# Designing a minibinder for a loop-built site on a baseplate protein

The most distinctive residue of this site is an aspartate, the middle of three acidic residues in a row on a target loop. The target is a Baseplate protein, and the binder is an 80-residue minibinder: two helices joined by a loop. All structures and outcomes here are computed, not measured: each effect on binding is judged from how a structure prediction model rated the interface.

Target sequence: MAITTIGAHVSRALDFFAKQDVYFAIGRTSPWEDDNNPPSPNSDMTSLDEIIGFKKLDSIQLVIPDSSGTISYRESNWKPVAKEEAYTQKAKWVYIEATIKYDELPLGFYRQIGVYTGLVPKAGVDAGKTALLPDEVESAGVLEVVDNRKPSNRLEDQKEKLTMIIEF

Starting binder sequence: SERERLERDLRYYRRQYVAAWEEAEQAQLRAWYAWVIEGAPSPVSQDPEDRAAAARYDEASRLHQEALDRLREFERRARQ

Here is the predicted structure of the unmutated complex.
Amino acid sequence: MAITTIGAHVSRALDFFAKQDVYFAIGRTSPWEDDNNPPSPNSDMTSLDEIIGFKKLDSIQLVIPDSSGTISYRESNWKPVAKEEAYTQKAKWVYIEATIKYDELPLGFYRQIGVYTGLVPKAGVDAGKTALLPDEVESAGVLEVVDNRKPSNRLEDQKEKLTMIIEF
Amino acid sequence: SERERLERDLRYYRRQYVAAWEEAEQAQLRAWYAWVIEGAPSPVSQDPEDRAAAARYDEASRLHQEALDRLREFERRARQ
Repeated sequence: MAITTIGAHVSRALDFFAKQDVYFAIGRTSPWEDDNNPPSPNSDMTSLDEIIGFKKLDSIQLVIPDSSGTISYRESNWKPVAKEEAYTQKAKWVYIEATIKYDELPLGFYRQIGVYTGLVPKAGVDAGKTALLPDEVESAGVLEVVDNRKPSNRLEDQKEKLTMIIEF
Repeated sequence: SERERLERDLRYYRRQYVAAWEEAEQAQLRAWYAWVIEGAPSPVSQDPEDRAAAARYDEASRLHQEALDRLREFERRARQ
């Protein structure tokens, strides 16, 4: 029986860390059957439901678990790892962030967060535009991660900060 | 039966909630585009009909949750 080694997991994290075309997506404006108990995502998904829009990552960091780390995520602490130390420290995780300003994407409830890689904006879209509506996207690329959540309501006077740790 | 009544109520309130969501979402999208593209002063619609749709959505959400909670409470008691 063949197995993948820690070096392979770290290599995949490094490949992701090096990407330049990674976006969060928010979607699913329609209610869950029970909004307090979102369903588990299906690994066969290739798209979010009712995509609202996409936001290019503000930052991406290689990370490892560390009880004294400064990054807090879902009751665990994490510390950044320099690219050059990735294999030595077994950094098979990335931490990603993006902030959506209230005027960048439609307001209202969303219930899904996704991570897309390889997104290509349509010709004519300003190269500096980091928030994209679905009709501004030529190809969304590959849906890498889906998180089904309780409804979050984006309001006119708030920023929405998205964070995620992805394990490879 | 009581279970059948609770299930029927839940289906009714779910239908109302989804309908209210559809109406409110369209109004929200129009308001956002008006604000960002057309220079309206606020992303919140000033149209009374759109405000009424948002209120119906909030109410429908609450009623749907209450129907769901009632069915879940019945199921918990039946398991004791």

That aspartate is the target's D34. In the starting model, the binder's R72 forms a salt bridge with it. The same target loop supplies T29 and P31, a second supplies Y102 to F109, and I52 and R111 lie in strands. The binder's helix 1 covers most of this surface, and helix 2 reaches D34, N36, F109 and R111.

## 1. E25D/P43K/Q65R

The variant E25D/P43K/Q65R is inferior by the score, so the parent sequence stays. In the parent, E25 on helix 1 hydrogen-bonds to the target's T29, P43 in the loop lies against L107 and E156, and Q65 on helix 2 hydrogen-bonds to N36. The variant's placement is too uncertain to read new contacts. Aspartate is shorter than glutamate and may fall short of T29, but the three mutations cannot be separated.

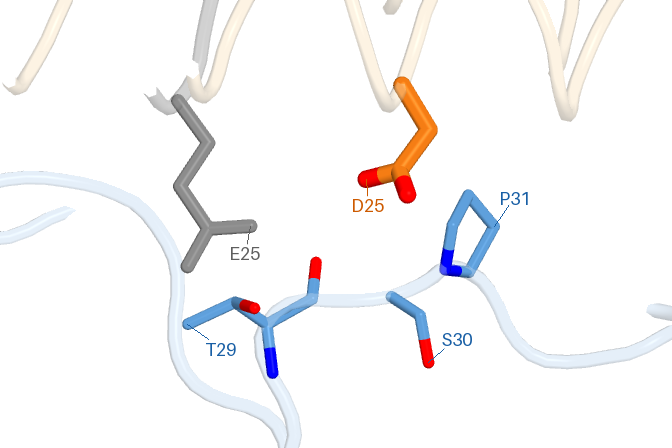
Binder E25 (gray) and its replacement D25 (orange), laid onto the earlier pose, near target T29, S30 and P31 (blue). Throughout, dashed lines are the polar contacts of just the one model drawn; some don't hold up in repeat predictions, and the text doesn't count them.

## 2. E25W

The single mutation E25W is superior by the score and becomes the parent sequence. On helix 1, the glutamate's hydrogen bond to the target's T29 gives way to a tryptophan lying against T29 and I52. Nearby, the binder's W21 gains a hydrogen bond to T29. A large aromatic side chain probably suits nonpolar I52 better than a charged one does.

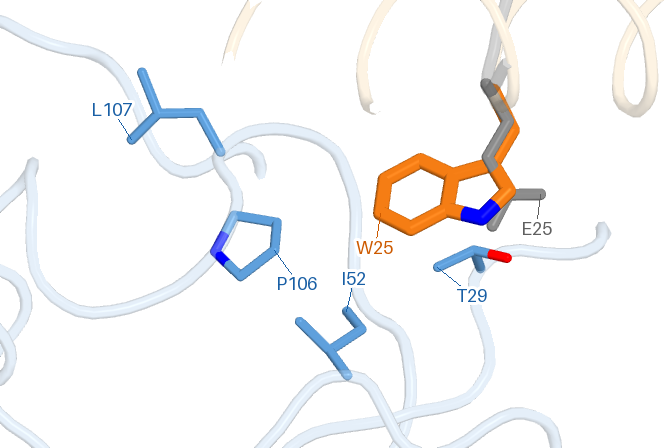
Binder E25W with target T29, I52, P106 and L107.

## 3. A40H

With A40H, the score is about level with the parent sequence, and the mutation is not carried forward. Position 40 sits in the binder's loop, and neither alanine nor histidine holds a steady contact with the target. That probably explains the small effect.

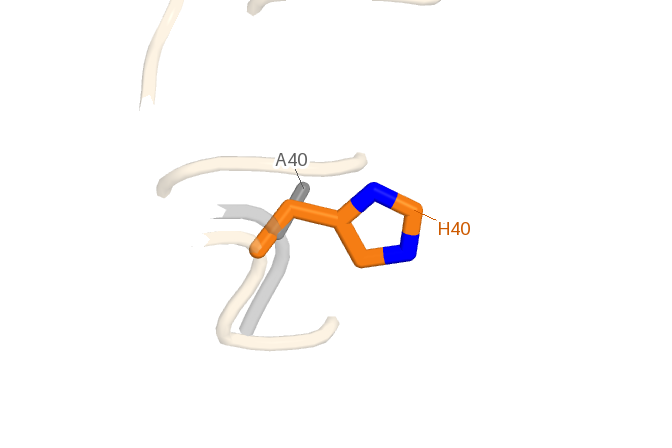
Binder A40H, with no target residue close enough to be drawn.

## 4. R14Q/W32V/L68Y

The variant R14Q/W32V/L68Y is far inferior by the score; the parent sequence stands. On helix 1, R14 hydrogen-bonds to the backbone of the target's P31 and W32, despite R28 close by. The binder's own W32 covers D103 to L107 and hydrogen-bonds to the backbone of Y102 and L105. On helix 2, L68 rests against D34. The model gives no reliable view of the replacements. Valine is smaller than tryptophan and cannot hydrogen-bond through its side chain, a likely handicap, though the trio hides each share.

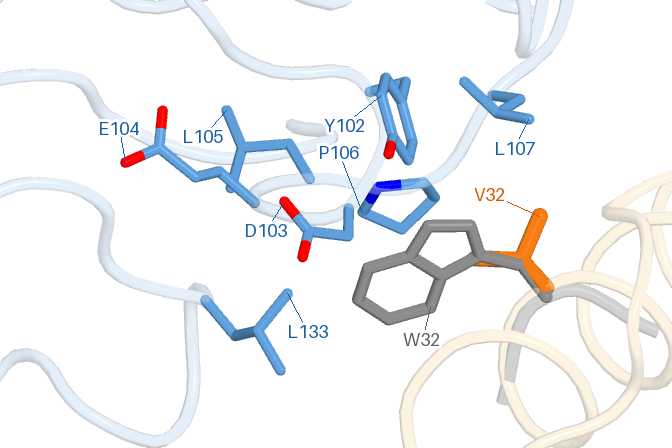
Binder W32V, laid onto the earlier pose, with target Y102, D103, E104, L105, P106, L107 and L133.

## 5. W21L/W32I/Y57I

The variant W21L/W32I/Y57I is also far inferior by the score, and the parent sequence is kept. W21 on helix 1 hydrogen-bonds to T29 of the target and touches S30, P31 and E50. The binder's W32 spans D103 to L107, while Y57 on helix 2 lies on F109 and hydrogen-bonds to R111. The new contacts cannot be trusted. All three replacements are aliphatic, so the side-chain hydrogen bonds must go, which may explain part of the drop. No single mutation can be blamed.

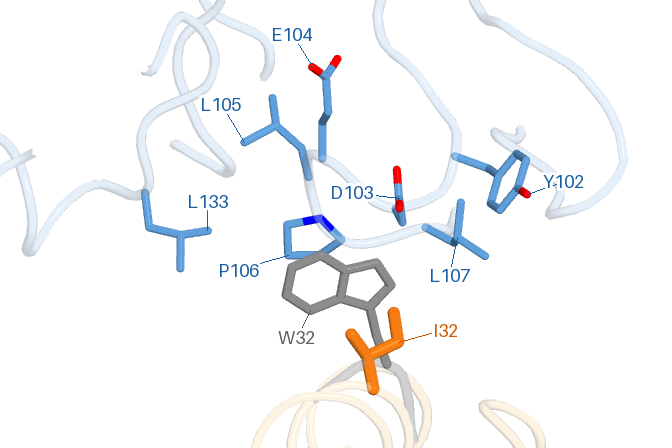
Binder W32I, laid onto the earlier pose, with target Y102, D103, E104, L105, P106, L107 and L133.

## 6. L68F

Alone, L68F is far inferior by the score, and the parent sequence remains. L68 on helix 2 rests against the target's D34. The phenylalanine variant has no dependable placement, so its contacts do not explain the size of the loss. One possibility is that the bulkier ring does not fit where leucine does.

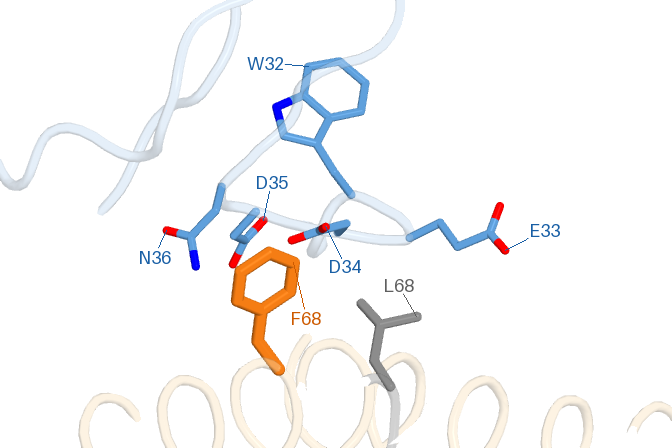
Binder L68F, laid onto the earlier pose, with target W32, E33, D34, D35 and N36.

## 7. W21R/L29V

The variant W21R/L29V is far inferior by the score and is set aside. On helix 1, W21 hydrogen-bonds to the target's T29 and lies along P31, while L29 sits against P106. The model is unsure where the changed interface settles. Valine is smaller than leucine and may cover P106 less well, but the arginine could equally be responsible.

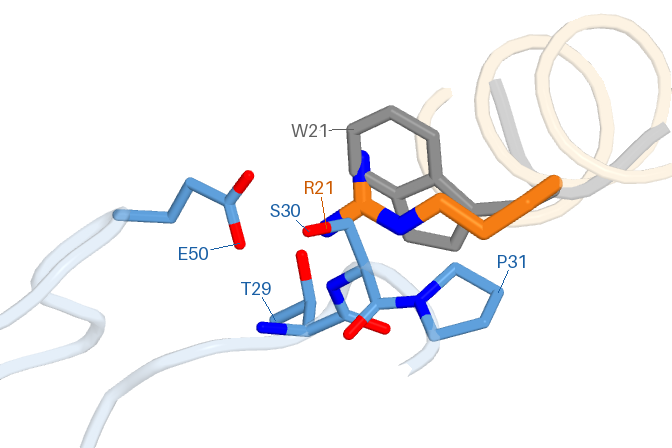
Binder W21R, laid onto the earlier pose, with target T29, S30, P31 and E50.

## 8. R14Q/R72V

The variant R14Q/R72V is far inferior by the score, leaving the parent sequence in place. R14 on helix 1 holds the backbone of the target's P31 and W32; R72 on helix 2 pairs with D34. The variant's contacts cannot be read with confidence. Both mutations remove positive charge facing an acidic stretch, a plausible cause, though their shares are unknown.

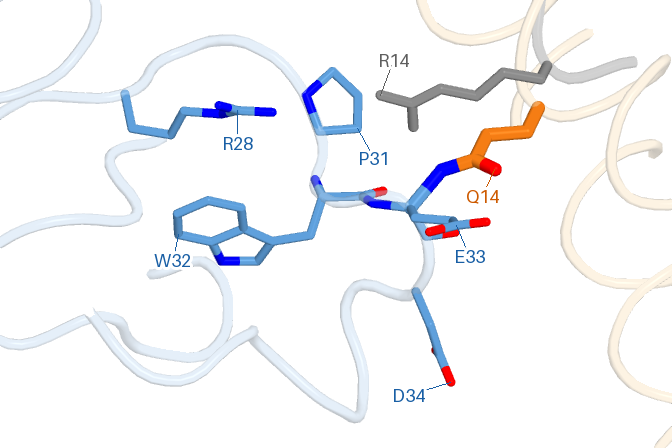
Binder R14Q with target R28, P31, W32, E33 and D34.

## 9. W35I

The lone mutation W35I is far inferior by the score, so the parent sequence holds. On helix 1, W35 lies against the target's Y102 and D103; isoleucine keeps only Y102. Elsewhere, the binder's W21 loses its hydrogen bond to the T29 side chain, and Q28 shifts from L107 to G108. The smaller, non-aromatic side chain probably covers too little of this surface.

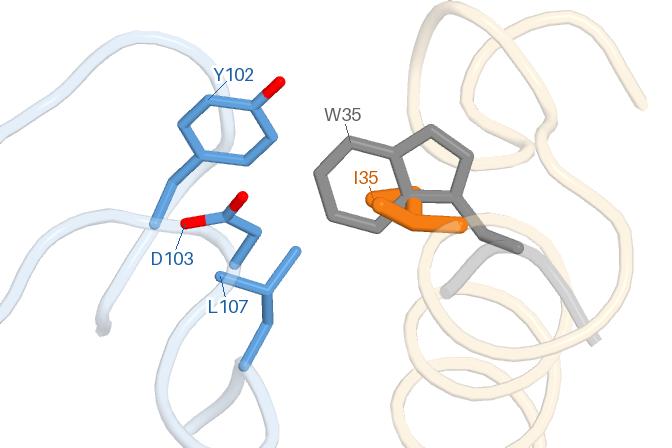
Binder W35I with target Y102, D103 and L107.

## 10. V44I/Y57E/H64D

The variant V44I/Y57E/H64D is inferior by the score, and the parent sequence continues. Loop residue 44 only grazes the target's E156 in either form. On helix 2, Y57 gives up F109 and R111 when it becomes glutamate, and residue 64 loses a marginal touch on E33. The binder's R14 moves its hydrogen bonding from the backbone of P31 and W32 to that of E33. Glutamate has no aromatic ring to offer F109, which may matter here, but the mutations came together.

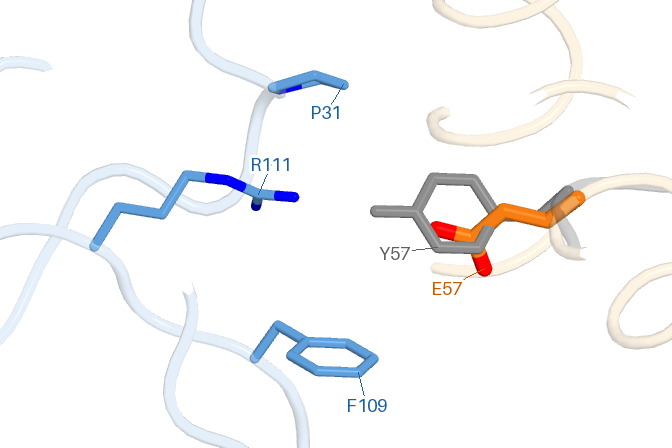
Binder Y57E with target P31, F109 and R111.

## 11. W21N

The single mutation W21N is superior by the score and gives a new parent sequence. On helix 1, asparagine keeps the hydrogen bond to the backbone of the target's T29, still touches P31, and adds a hydrogen bond to R111. It gives up the tryptophan's contacts with S30 and E50. A compact polar side chain seems to suit this mostly polar patch.

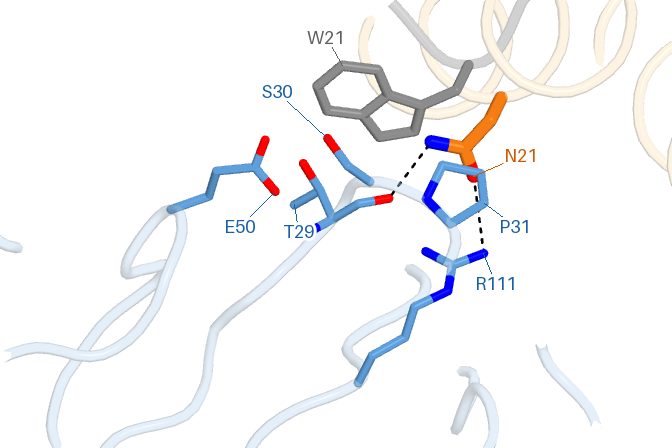
Binder W21N with target T29, S30, P31, E50 and R111.

## 12. W25Y/V36K/V44P

The variant W25Y/V36K/V44P is inferior by the score and is not adopted. On helix 1, W25 now covers the target's T29, I52, L107, G108 and F109; tyrosine keeps only T29. K36 adds a salt bridge to D103, which V36 merely touched. In the loop, P44 grazes L107 as well as E156, and the binder's S45 gains hydrogen bonds to E156. The lost aromatic coverage may outweigh these polar gains, though the trio leaves that unproven.

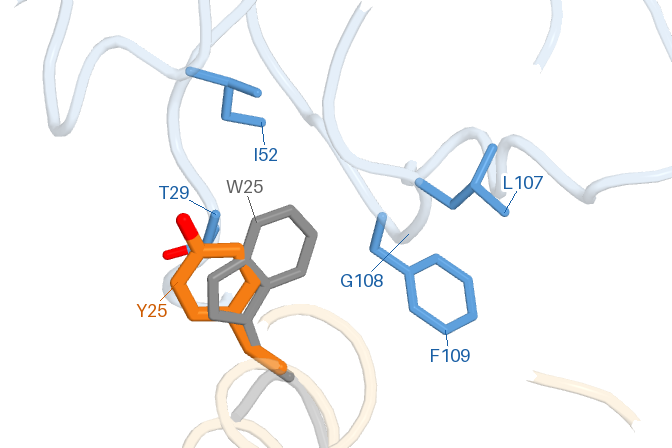
Binder W25Y with target T29, I52, L107, G108 and F109.

## 13. R72M

On its own, R72M is inferior by the score, and the parent sequence is unchanged. R72 on helix 2 forms a salt bridge with the target's D34; methionine makes only marginal contact there. Losing the positive charge beside an aspartate is the likely reason.

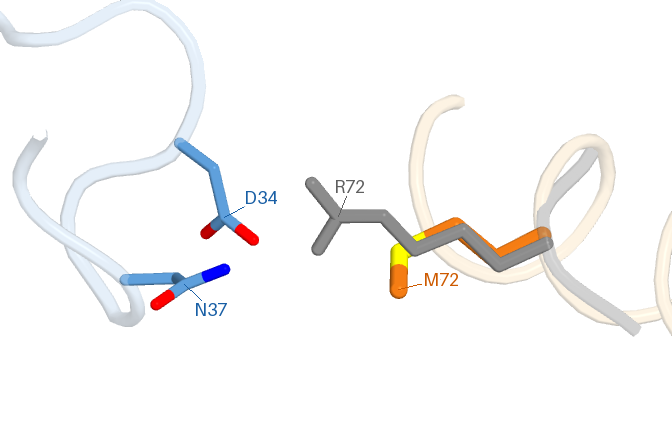
Binder R72M with target D34 and N37.

## 14. Y17W/E38D

The variant Y17W/E38D is superior by the score and becomes the parent sequence. On helix 1, Y17 lies against the target's P31 and D35 and hydrogen-bonds to D35 and R111. Tryptophan keeps the first two contacts but loses both hydrogen bonds. Residue 38 has no steady contact before or after. The larger aromatic surface may help against P31, but the contacts alone do not account for the gain, and E38D is not isolated.

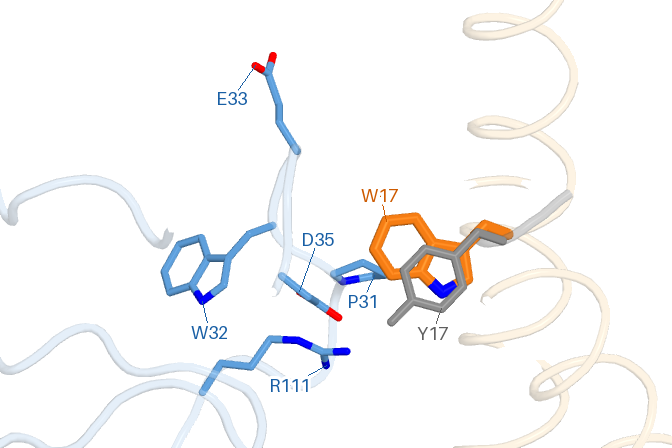
Binder Y17W with target P31, W32, E33, D35 and R111.

## 15. R14K

The mutation R14K is inferior by the score, so the parent sequence stays as it is. On helix 1, arginine hydrogen-bonds to the backbone of the target's W32; lysine instead forms a salt bridge with E33. Positive charge alone therefore seems insufficient: arginine has more hydrogen-bonding groups to offer.

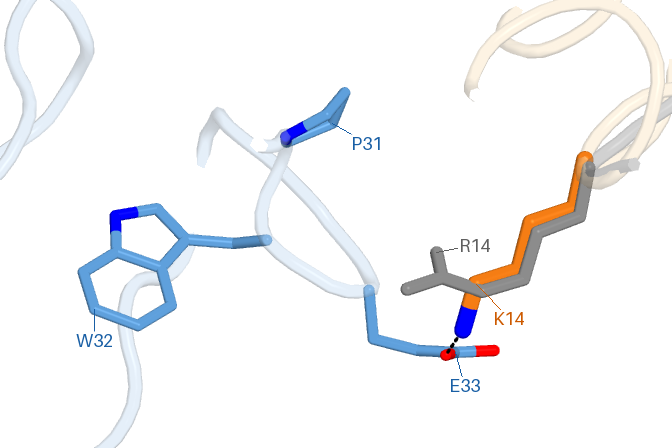
Binder R14K with target P31, W32 and E33.

## 16. D50Y

The mutation D50Y is superior by the score and is carried forward. Position 50 on helix 2 has no steady target contact as aspartate or tyrosine. Elsewhere, the binder's R14 reaches the backbone of the target's E33, W35 trades D103 for E156, and V44 meets L107, while Y33 loses L133 and P43 loses L107. These mixed shifts do not clearly explain the gain.

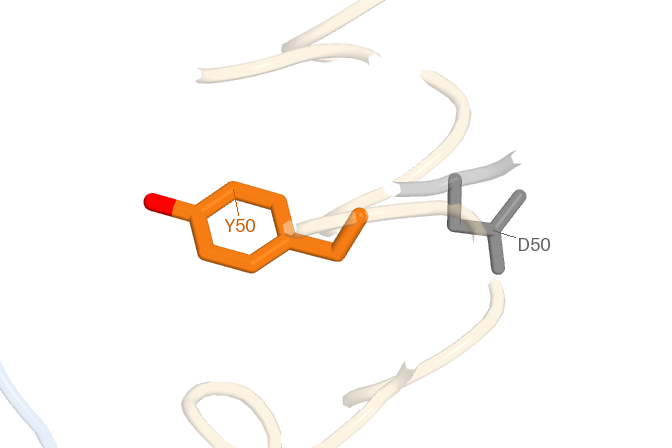
Binder D50Y, with no target residue close enough to be drawn.

## 17. P43Q

The variant P43Q scores about level with the parent sequence, which is retained. In the loop, proline and glutamine both lie against the target's E156. The unchanged contact fits the lack of a clear effect.

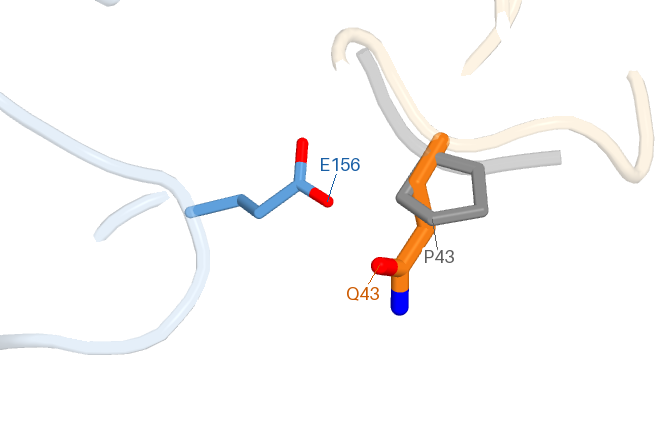
Binder P43Q with target E156.

## 18. E22D/Q28N/Y57R

The variant E22D/Q28N/Y57R is superior by the score and becomes the parent sequence. On helix 1, residue 22 makes no steady contact in either form, while N28 keeps the hydrogen bond to the backbone of the target's L107 but loses the broader contact with L107 and G108. On helix 2, R57 still lies on F109. The binder's R14 returns to the backbone of P31, leaving that of E33. Arginine's long side chain may suit F109, but the three contributions are not separated.

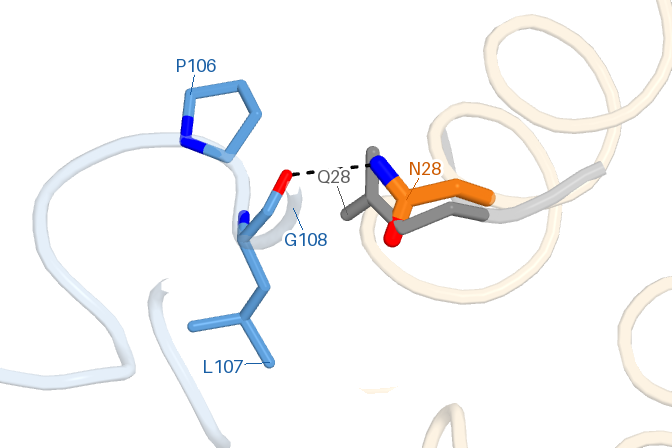
Binder Q28N with target P106, L107 and G108.

## The final design and what this target wants

The last variant is the overall best, far superior to the starting design by the score, with a confidently predicted interface.

Final binder sequence: SERERLERDLRYYRRQWVAANDEAWQANLRAWYAWVIDGAPSPVSQDPEYRAAAARRDEASRLHQEALDRLREFERRARQ

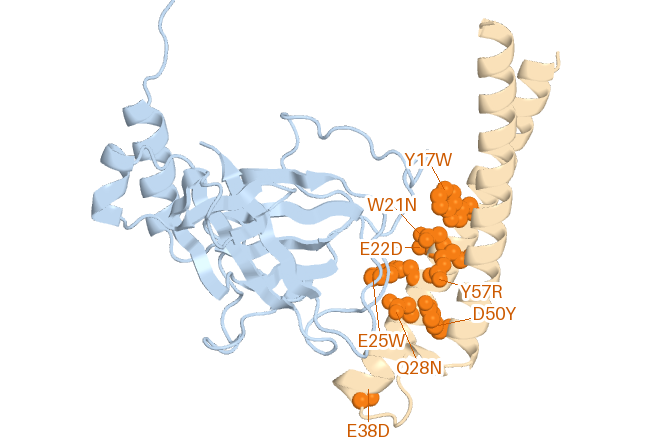
The whole final complex, with the target pale blue, the binder pale orange and the side chains changed from the start shown as orange spheres.

The predictions favor a helix 1 that brings broad aromatics to the target's loops. W25 covers T29, I52 and G108, and W35 spans Y102 and E156; isoleucine at 35 is a large step down. W32 covers D103 to L107, and its aliphatic replacements fail only in company, so its own weight is likely but unproven. W17 against P31 is favored with similar doubt.

Between these aromatics, the predictions favor polar side chains that reach the target's backbone: N21 at T29, N28 at L107 and R14 at P31 and W32. Lysine is a poorer choice at 14, and a tryptophan at 21 is less favored than asparagine.

On helix 2, R72 should keep its positive charge for D34. L68 is best left as leucine, since phenylalanine alone costs a great deal. Position 57 needs a side chain that stays on F109: arginine does so within a favored trio, while glutamate loses the contact in an unfavored one.

The loop is more forgiving: A40H and P43Q change little. Gains can also come from positions without direct contact, as D50Y shows, so contacts are a guide rather than a full account. The main things to avoid are shrinking the helix 1 aromatics at 25 and 35, removing the positive charge facing D34, and enlarging residue 68.